Side-chain replacements in an antibody Fv modelled against a transposase helix-turn-helix domain

The surface covered by the binder was largely helical, combining a stretch rich in lysine and isoleucine with a segment near the C-terminus. It belonged to a transposase helix-turn-helix domain-containing protein from Cyanophyceae. All structures and effects on binding were computed, and none was measured.

Target: MNPTLEYIYNHPKETKRIIGITYEQLIKLIAKAQIIESEKKKAIAKTEKRLIKAGGVRKKNLTKEEEIILTLFYLHQIPTFQTLGINFGISESSANNIFHYWIDILRELLPASLLEQVKKKKKMNWNG

Starting Fv: VH: QVQLVQSGAEVKKPGASVKVSCKASGYTFTNWWIVWVRQAPGQGLEWMGDLIFQNNYVFYSENFKGRVTMTRDTSTSTVYMELSSLRSEDTAVYYCARPVSRRFPKPHWGQGTLVTVSS VL: DIQMTQSPSSLSASVGDRVTITCQASQDIRNQLSWYQQKPGKAPKLLIYYASKLADGVPSRFSGSGSGQDYTLTISSLQPEDFATYYCLQPLDAFDTFGQGTKLEIK

Structure prediction before any mutation:
Amino acid sequence: MNPTLEYIYNHPKETKRIIGITYEQLIKLIAKAQIIESEKKKAIAKTEKRLIKAGGVRKKNLTKEEEIILTLFYLHQIPTFQTLGINFGISESSANNIFHYWIDILRELLPASLLEQVKKKKKMNWNG
Amino acid sequence: QVQLVQSGAEVKKPGASVKVSCKASGYTFTNWWIVWVRQAPGQGLEWMGDLIFQNNYVFYSENFKGRVTMTRDTSTSTVYMELSSLRSEDTAVYYCARPVSRRFPKPHWGQGTLVTVSS
Amino acid sequence: DIQMTQSPSSLSASVGDRVTITCQASQDIRNQLSWYQQKPGKAPKLLIYYASKLADGVPSRFSGSGSGQDYTLTISSLQPEDFATYYCLQPLDAFDTFGQGTKLEIK
């Protein structure tokens, strides 16, 4: 049970403060991001021979919706990936992988202001 | 090749409703979303709402929420926009469009549907 | 959220002129900008996407440039069929933002 995700789900009016967009915008973004993901996967499948995935269901820690929320949380709050993992109940490496997976998709849907926060932090660290 | 074909022009009285159709042909209608916009005479484009065809999610502009309903028919690859309680200021050309993005750079716009609201 | 402002709101020009129309966004939109041409009674026609890429079937006299917040549509030698209204638009995404239009008229 993730307290950060639970808080967002139970307090929709606070969503913009936590992740930078309103709850209504979040729902719209999540729906469109999943469509973009699906089209990206179709393009990959057309150009590559798809292997049948291994059997067995593994429990995922986060749904796709929650992974997108994790990504927005990073863009808005700018934690370390270790802190991000702690907040979402996953490993640092999982948080890193989730962020990089979804940011590639979300670039088509997000305003530059959210993405620029990440760039400014990294630029300041390297220049500082 | 994707085409968006809209229903024909309509003349309505204040208080009536209008339902505009937008039929897609080609591969991509079910794999993307459709926006509805309108353009009053001499004015710019105004966003009315989005319909996510695959899962039937609909998102309405606050300016129209309560008067607009967007629906789909998967068997005919058709989406609909119904605007109720029409007023004279609803006189406009109504467009359906498939949005363009860096990933999907080919936009498709319907030809437009003139809705005239007059006594 | 994001606001798009076109300049000028209208412009008079002669066939053969070089015409420029500008679009300013309230924040950096990372070249996520399209230019559309619209004639009366017609749907908008895409000219330029991703700030500078020419859409299929659009004459090479049309070009787009700019970055960050400032973008320009250029017509290098105006033709009679180019008299229309021109719009800059962000791609129709989660935030849905449109410029107000620039009417290009024959002098």

Residues were numbered sequentially along each chain, without an antibody numbering scheme. Each round was built on and compared with the template, the best design up to that point.

Round 1 combined heavy-chain D50Q with light-chain A94E. Asp50 in CDR-H2 formed a salt bridge with target Lys32, while Ala94 in CDR-L3 grazed target Lys28, Lys32 and Leu109. Predicted affinity fell sharply, and the variant could not be placed with confidence. Removing a charge pair or crowding a small site could each have contributed.

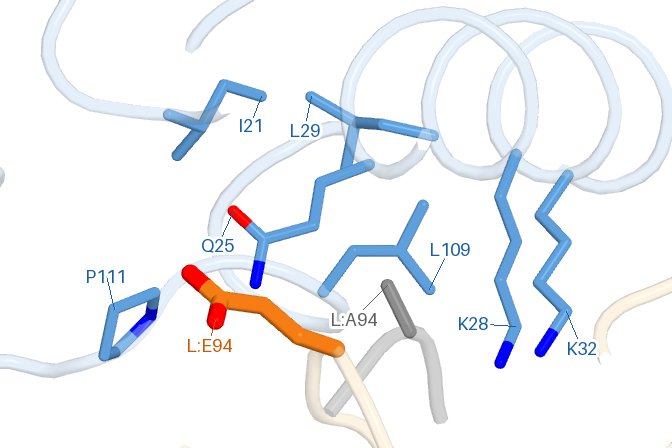
Light-chain A94E, laid onto the template's pose near target Lys28, Lys32 and Leu109, with the old side chain gray, the new one orange and target residues blue. In every panel, a dashed line is a polar contact in that particular model; the text goes by what most predictions agree on, which may be fewer bonds.

Round 2 paired the heavy-chain replacements W32Y/S101G. Trp32 in CDR-H1 lay against target Ile35, Ile36 and Glu39, and Ser101 in CDR-H3 hydrogen-bonded to target Glu108. The result was a predicted loss. No reliable pose emerged, and the cost of a smaller ring could not be separated from that of a missing hydroxyl.

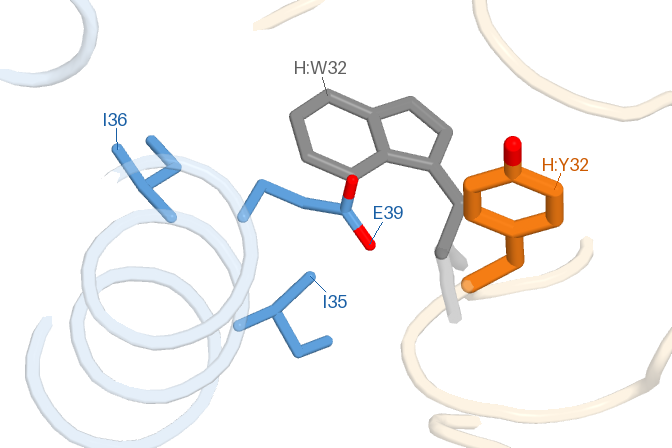
Heavy-chain W32Y beside target Ile35, Ile36 and Glu39.

Round 3 introduced light-chain P91N at a CDR-L3 proline with no persistent target contact. Predicted affinity fell. The binding mode became uncertain, and contacts offered no explanation.

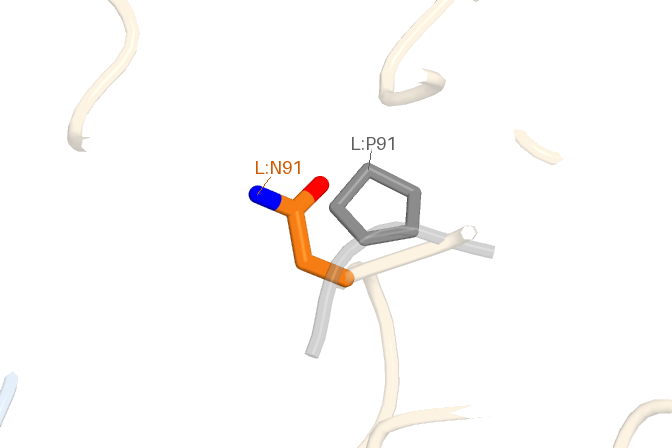
Light-chain P91N, with no target residue close enough to be drawn.

In round 4, light-chain D96S replaced another CDR-L3 residue that lacked a steady contact. A predicted loss followed, again without a dependable pose. Any role for the aspartate was presumably indirect, through charge or loop shape.

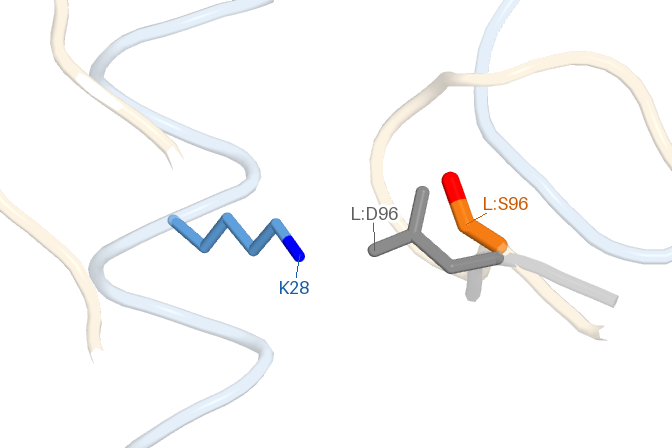
Light-chain D96S near target Lys28.

Round 5 tested heavy-chain R103Y in CDR-H3, where the arginine rested against target Glu108 and formed a salt bridge with it. Predicted affinity rose, and the variant became the template. The pose shifted: Tyr103 packed against target Ile36, Glu39 and Lys40 and hydrogen-bonded to target Asp104, while heavy-chain Trp32 lost target Ile36. A ring offering both nonpolar surface and a hydroxyl probably suited this mixed patch.

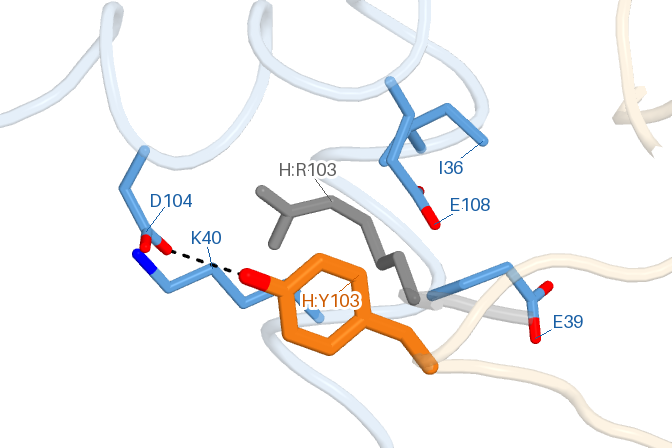
Heavy-chain R103Y, with the old binder laid onto the new pose, among target Ile36, Glu39, Lys40, Asp104 and Glu108.

Round 6 combined heavy-chain W32Y with light-chain P91N. Trp32 now touched target Ile35 and Glu39, and Pro91 still had no steady partner. The pair gave a predicted gain and was carried forward. Tyr32 kept the Ile35 contact and hydrogen-bonded to Glu39, and Asn91 made a backbone hydrogen bond with target Lys32. Heavy-chain Tyr103 gained packing and a hydrogen bond with target Glu108, although light-chain Arg30 lost a bond to the backbone of target Arg107. Neither replacement could be credited alone. Both had appeared in earlier predicted losses, so their value may have depended on each other or on the shifted pose.

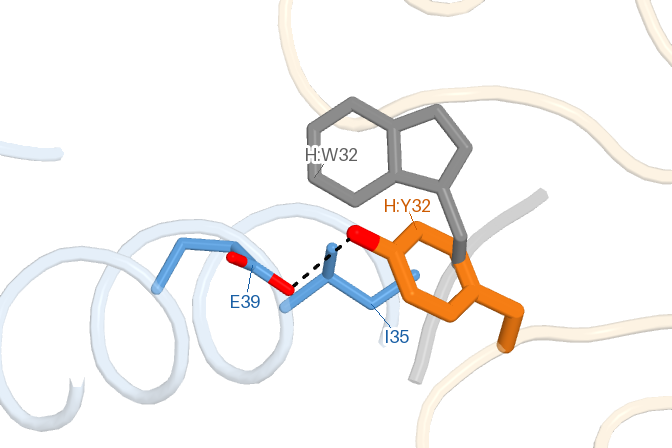
Heavy-chain W32Y beside target Ile35 and Glu39.

In round 7, heavy-chain F104I replaced a CDR-H3 ring that lay across target Lys32, Ile35 and Ile36. The predicted loss was large. Ile104 only brushed Ile35 and the pose moved, separating heavy-chain Trp33 from target Lys28 and light-chain Ala94 and Phe95 from target Glu24. Hydrophobicity alone seemed insufficient without the ring's reach and breadth.

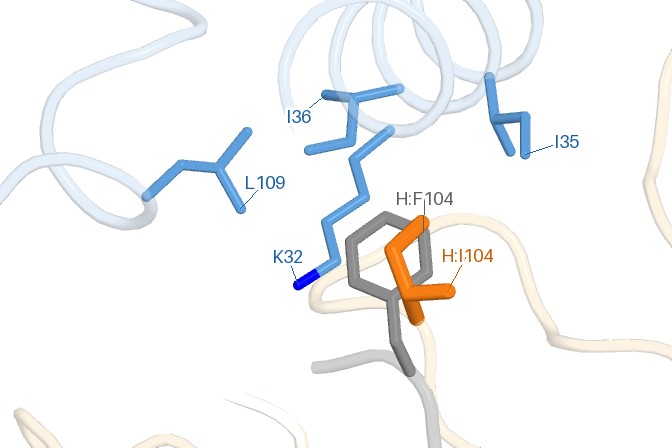
Heavy-chain F104I near target Lys32, Ile35, Ile36 and Leu109.

Round 8 made heavy-chain Y32H, at the tyrosine that packed against target Ile35 and bonded to target Glu39. Predicted affinity fell. His32 held no steady contact, probably because it was too short, and heavy-chain Tyr103 lost its hydrogen bond to target Glu108. New light-chain contacts, including a salt bridge from Asp96 to target Lys28, did not compensate.

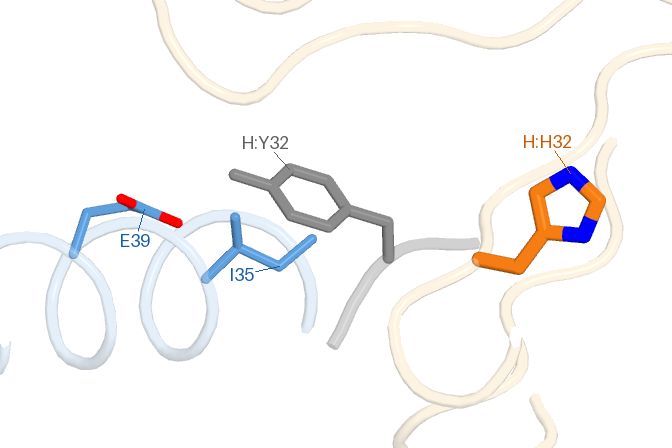
Heavy-chain Y32H beside target Ile35 and Glu39.

Round 9 joined heavy-chain Y57E to light-chain R30F. Tyr57 in CDR-H2 touched target Ile27, while Arg30 in CDR-L1 bonded to the backbone of target Leu110 and lay against target Pro111 and Ala112. Together they produced a predicted loss. Glu57 still reached Ile27, but Phe30, whose side chain cannot donate a hydrogen bond, kept only Pro111. Heavy-chain Gln54 gained target Ile35, whereas heavy-chain Phe59 and Tyr103 left target Glu24 and Glu108, respectively. Either replacement could have been responsible.

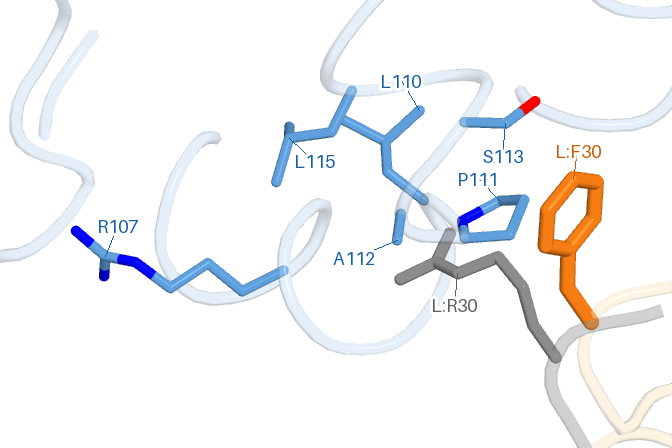
Light-chain R30F along target Arg107, Leu110, Pro111 and Ala112.

Round 10 applied light-chain R30K to the same arginine, with its contacts to target Leu110, Pro111 and Ala112. Predicted affinity dropped. Lys30 made only a glancing contact with Pro111, and heavy-chain Tyr103 again disengaged from target Glu108. Since the charge was conserved, arginine's length and hydrogen-bonding guanidinium group were the likelier requirements.

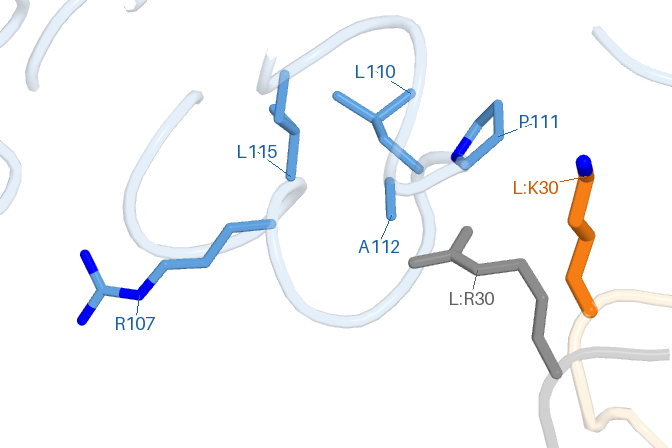
Light-chain R30K near target Leu110, Pro111 and Ala112.

In round 11, heavy-chain Y57Q replaced the tyrosine resting on target Ile27. A large predicted loss resulted. Gln57 retained that contact, but heavy-chain Trp33 lost target Ala31 and light-chain Phe95 lost target Glu24. The contacts explained the size of the effect poorly, although a flexible polar side chain may have covered isoleucine less well than a ring.

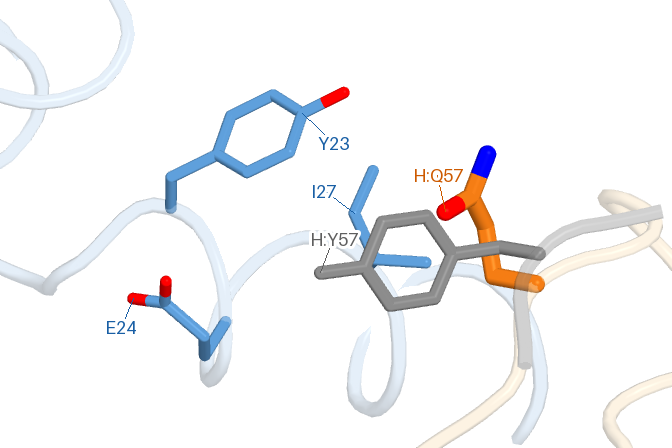
Heavy-chain Y57Q near target Tyr23, Glu24 and Ile27.

Round 12 added a hydroxyl through heavy-chain F59Y, at a CDR-H2 ring packed against target Glu24, Ile27 and Lys28. Predicted affinity fell steeply. Tyr59 still touched Glu24 and Lys28 and hydrogen-bonded to their backbones, but it left Ile27, and heavy-chain Tyr103 lost its bond to target Glu108. Light-chain Arg30 and Asp96 also gained polar contacts. Accommodating the hydroxyl may have cost more in nonpolar fit than the new bonds returned.

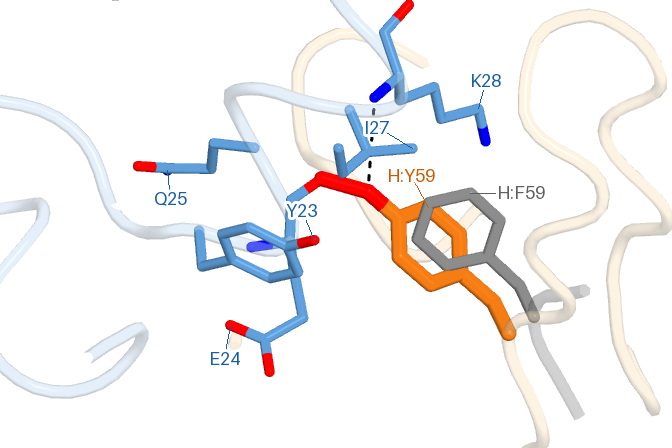
Heavy-chain F59Y near target Glu24, Ile27 and Lys28.

Round 13 tested heavy-chain D50Y. In this template, the aspartate's salt bridge was to target Lys28. The outcome was a large predicted loss, with no trustworthy pose. Together with round 1, this suggested that the position needed its negative charge beside the target's lysines.

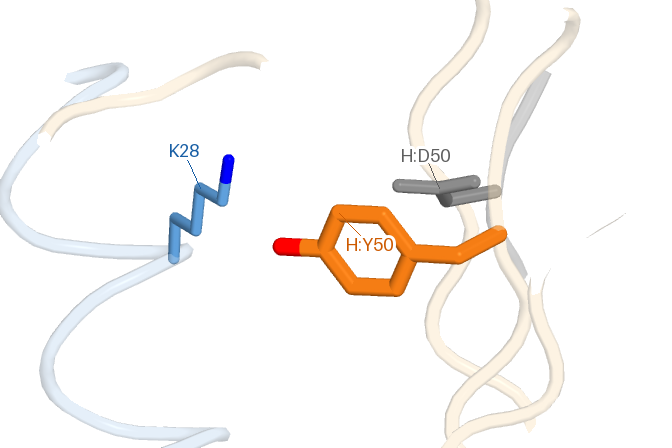
Heavy-chain D50Y near target Lys28.

In round 14, light-chain L92F replaced a CDR-L3 leucine that made only slight contact with target Lys32. Predicted affinity rose, and the replacement was kept. Phe92 packed against target Leu110 and Pro111, suggesting that the larger ring reached a nonpolar loop surface the leucine had left unused.

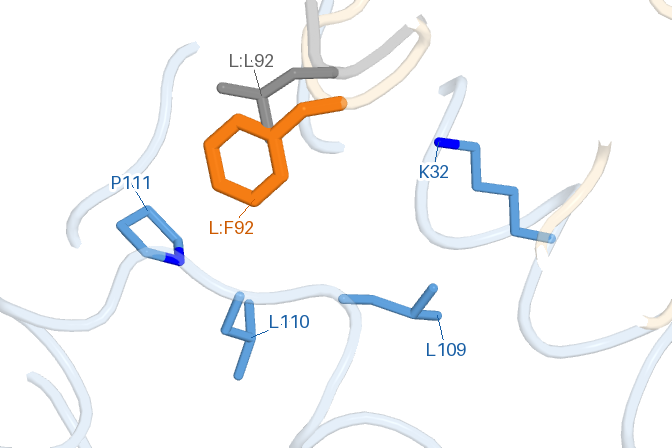
Light-chain L92F near target Lys32, Leu109, Leu110 and Pro111.

The round 14 design was the best overall, carrying heavy-chain W32Y/R103Y and light-chain P91N/L92F. Its interface was modelled with confidence, and its predicted affinity was far above that of the starting Fv.

Final Fv: VH: QVQLVQSGAEVKKPGASVKVSCKASGYTFTNYWIVWVRQAPGQGLEWMGDLIFQNNYVFYSENFKGRVTMTRDTSTSTVYMELSSLRSEDTAVYYCARPVSRYFPKPHWGQGTLVTVSS VL: DIQMTQSPSSLSASVGDRVTITCQASQDIRNQLSWYQQKPGKAPKLLIYYASKLADGVPSRFSGSGSGQDYTLTISSLQPEDFATYYCLQNFDAFDTFGQGTKLEIK

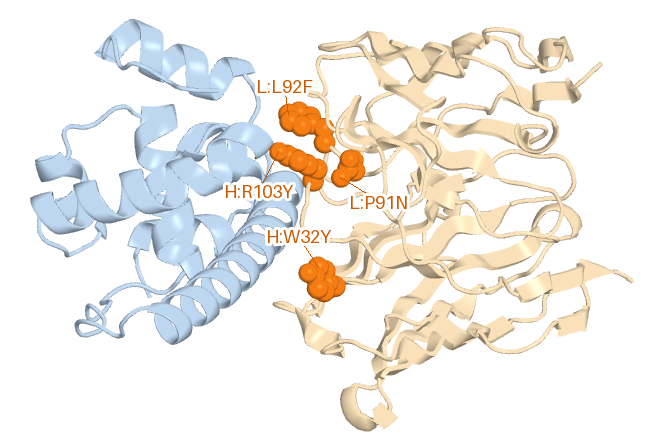
The whole final complex, with the target pale blue, the binder pale orange and side chains that differ from the start shown as orange spheres.

Overall, the predictions favored aromatic cover along the target helix from Glu24 to Glu39. On the heavy chain, this meant Phe59 and Tyr57 at target Ile27, Phe104 across target Lys32, Ile35 and Ile36, and the untested Trp33 from target Lys28 to Ile35. They also favored heavy-chain Asp50 opposite target Lys28, and tyrosines at heavy-chain positions 32 and 103 to bond with target Glu39 and Glu108. On the light chain, the target loop at Leu110 and Pro111 was best served by Phe92 for packing and Arg30 for backbone hydrogen bonds, while Asn91, retained alongside heavy-chain Tyr32, bonded to target Lys32. The predictions disfavored removing the charge at heavy-chain position 50, exchanging the rings at 57 and 104 for nonaromatic side chains, shortening Tyr32 to histidine, adding a hydroxyl to Phe59, and treating lysine as equivalent to light-chain Arg30.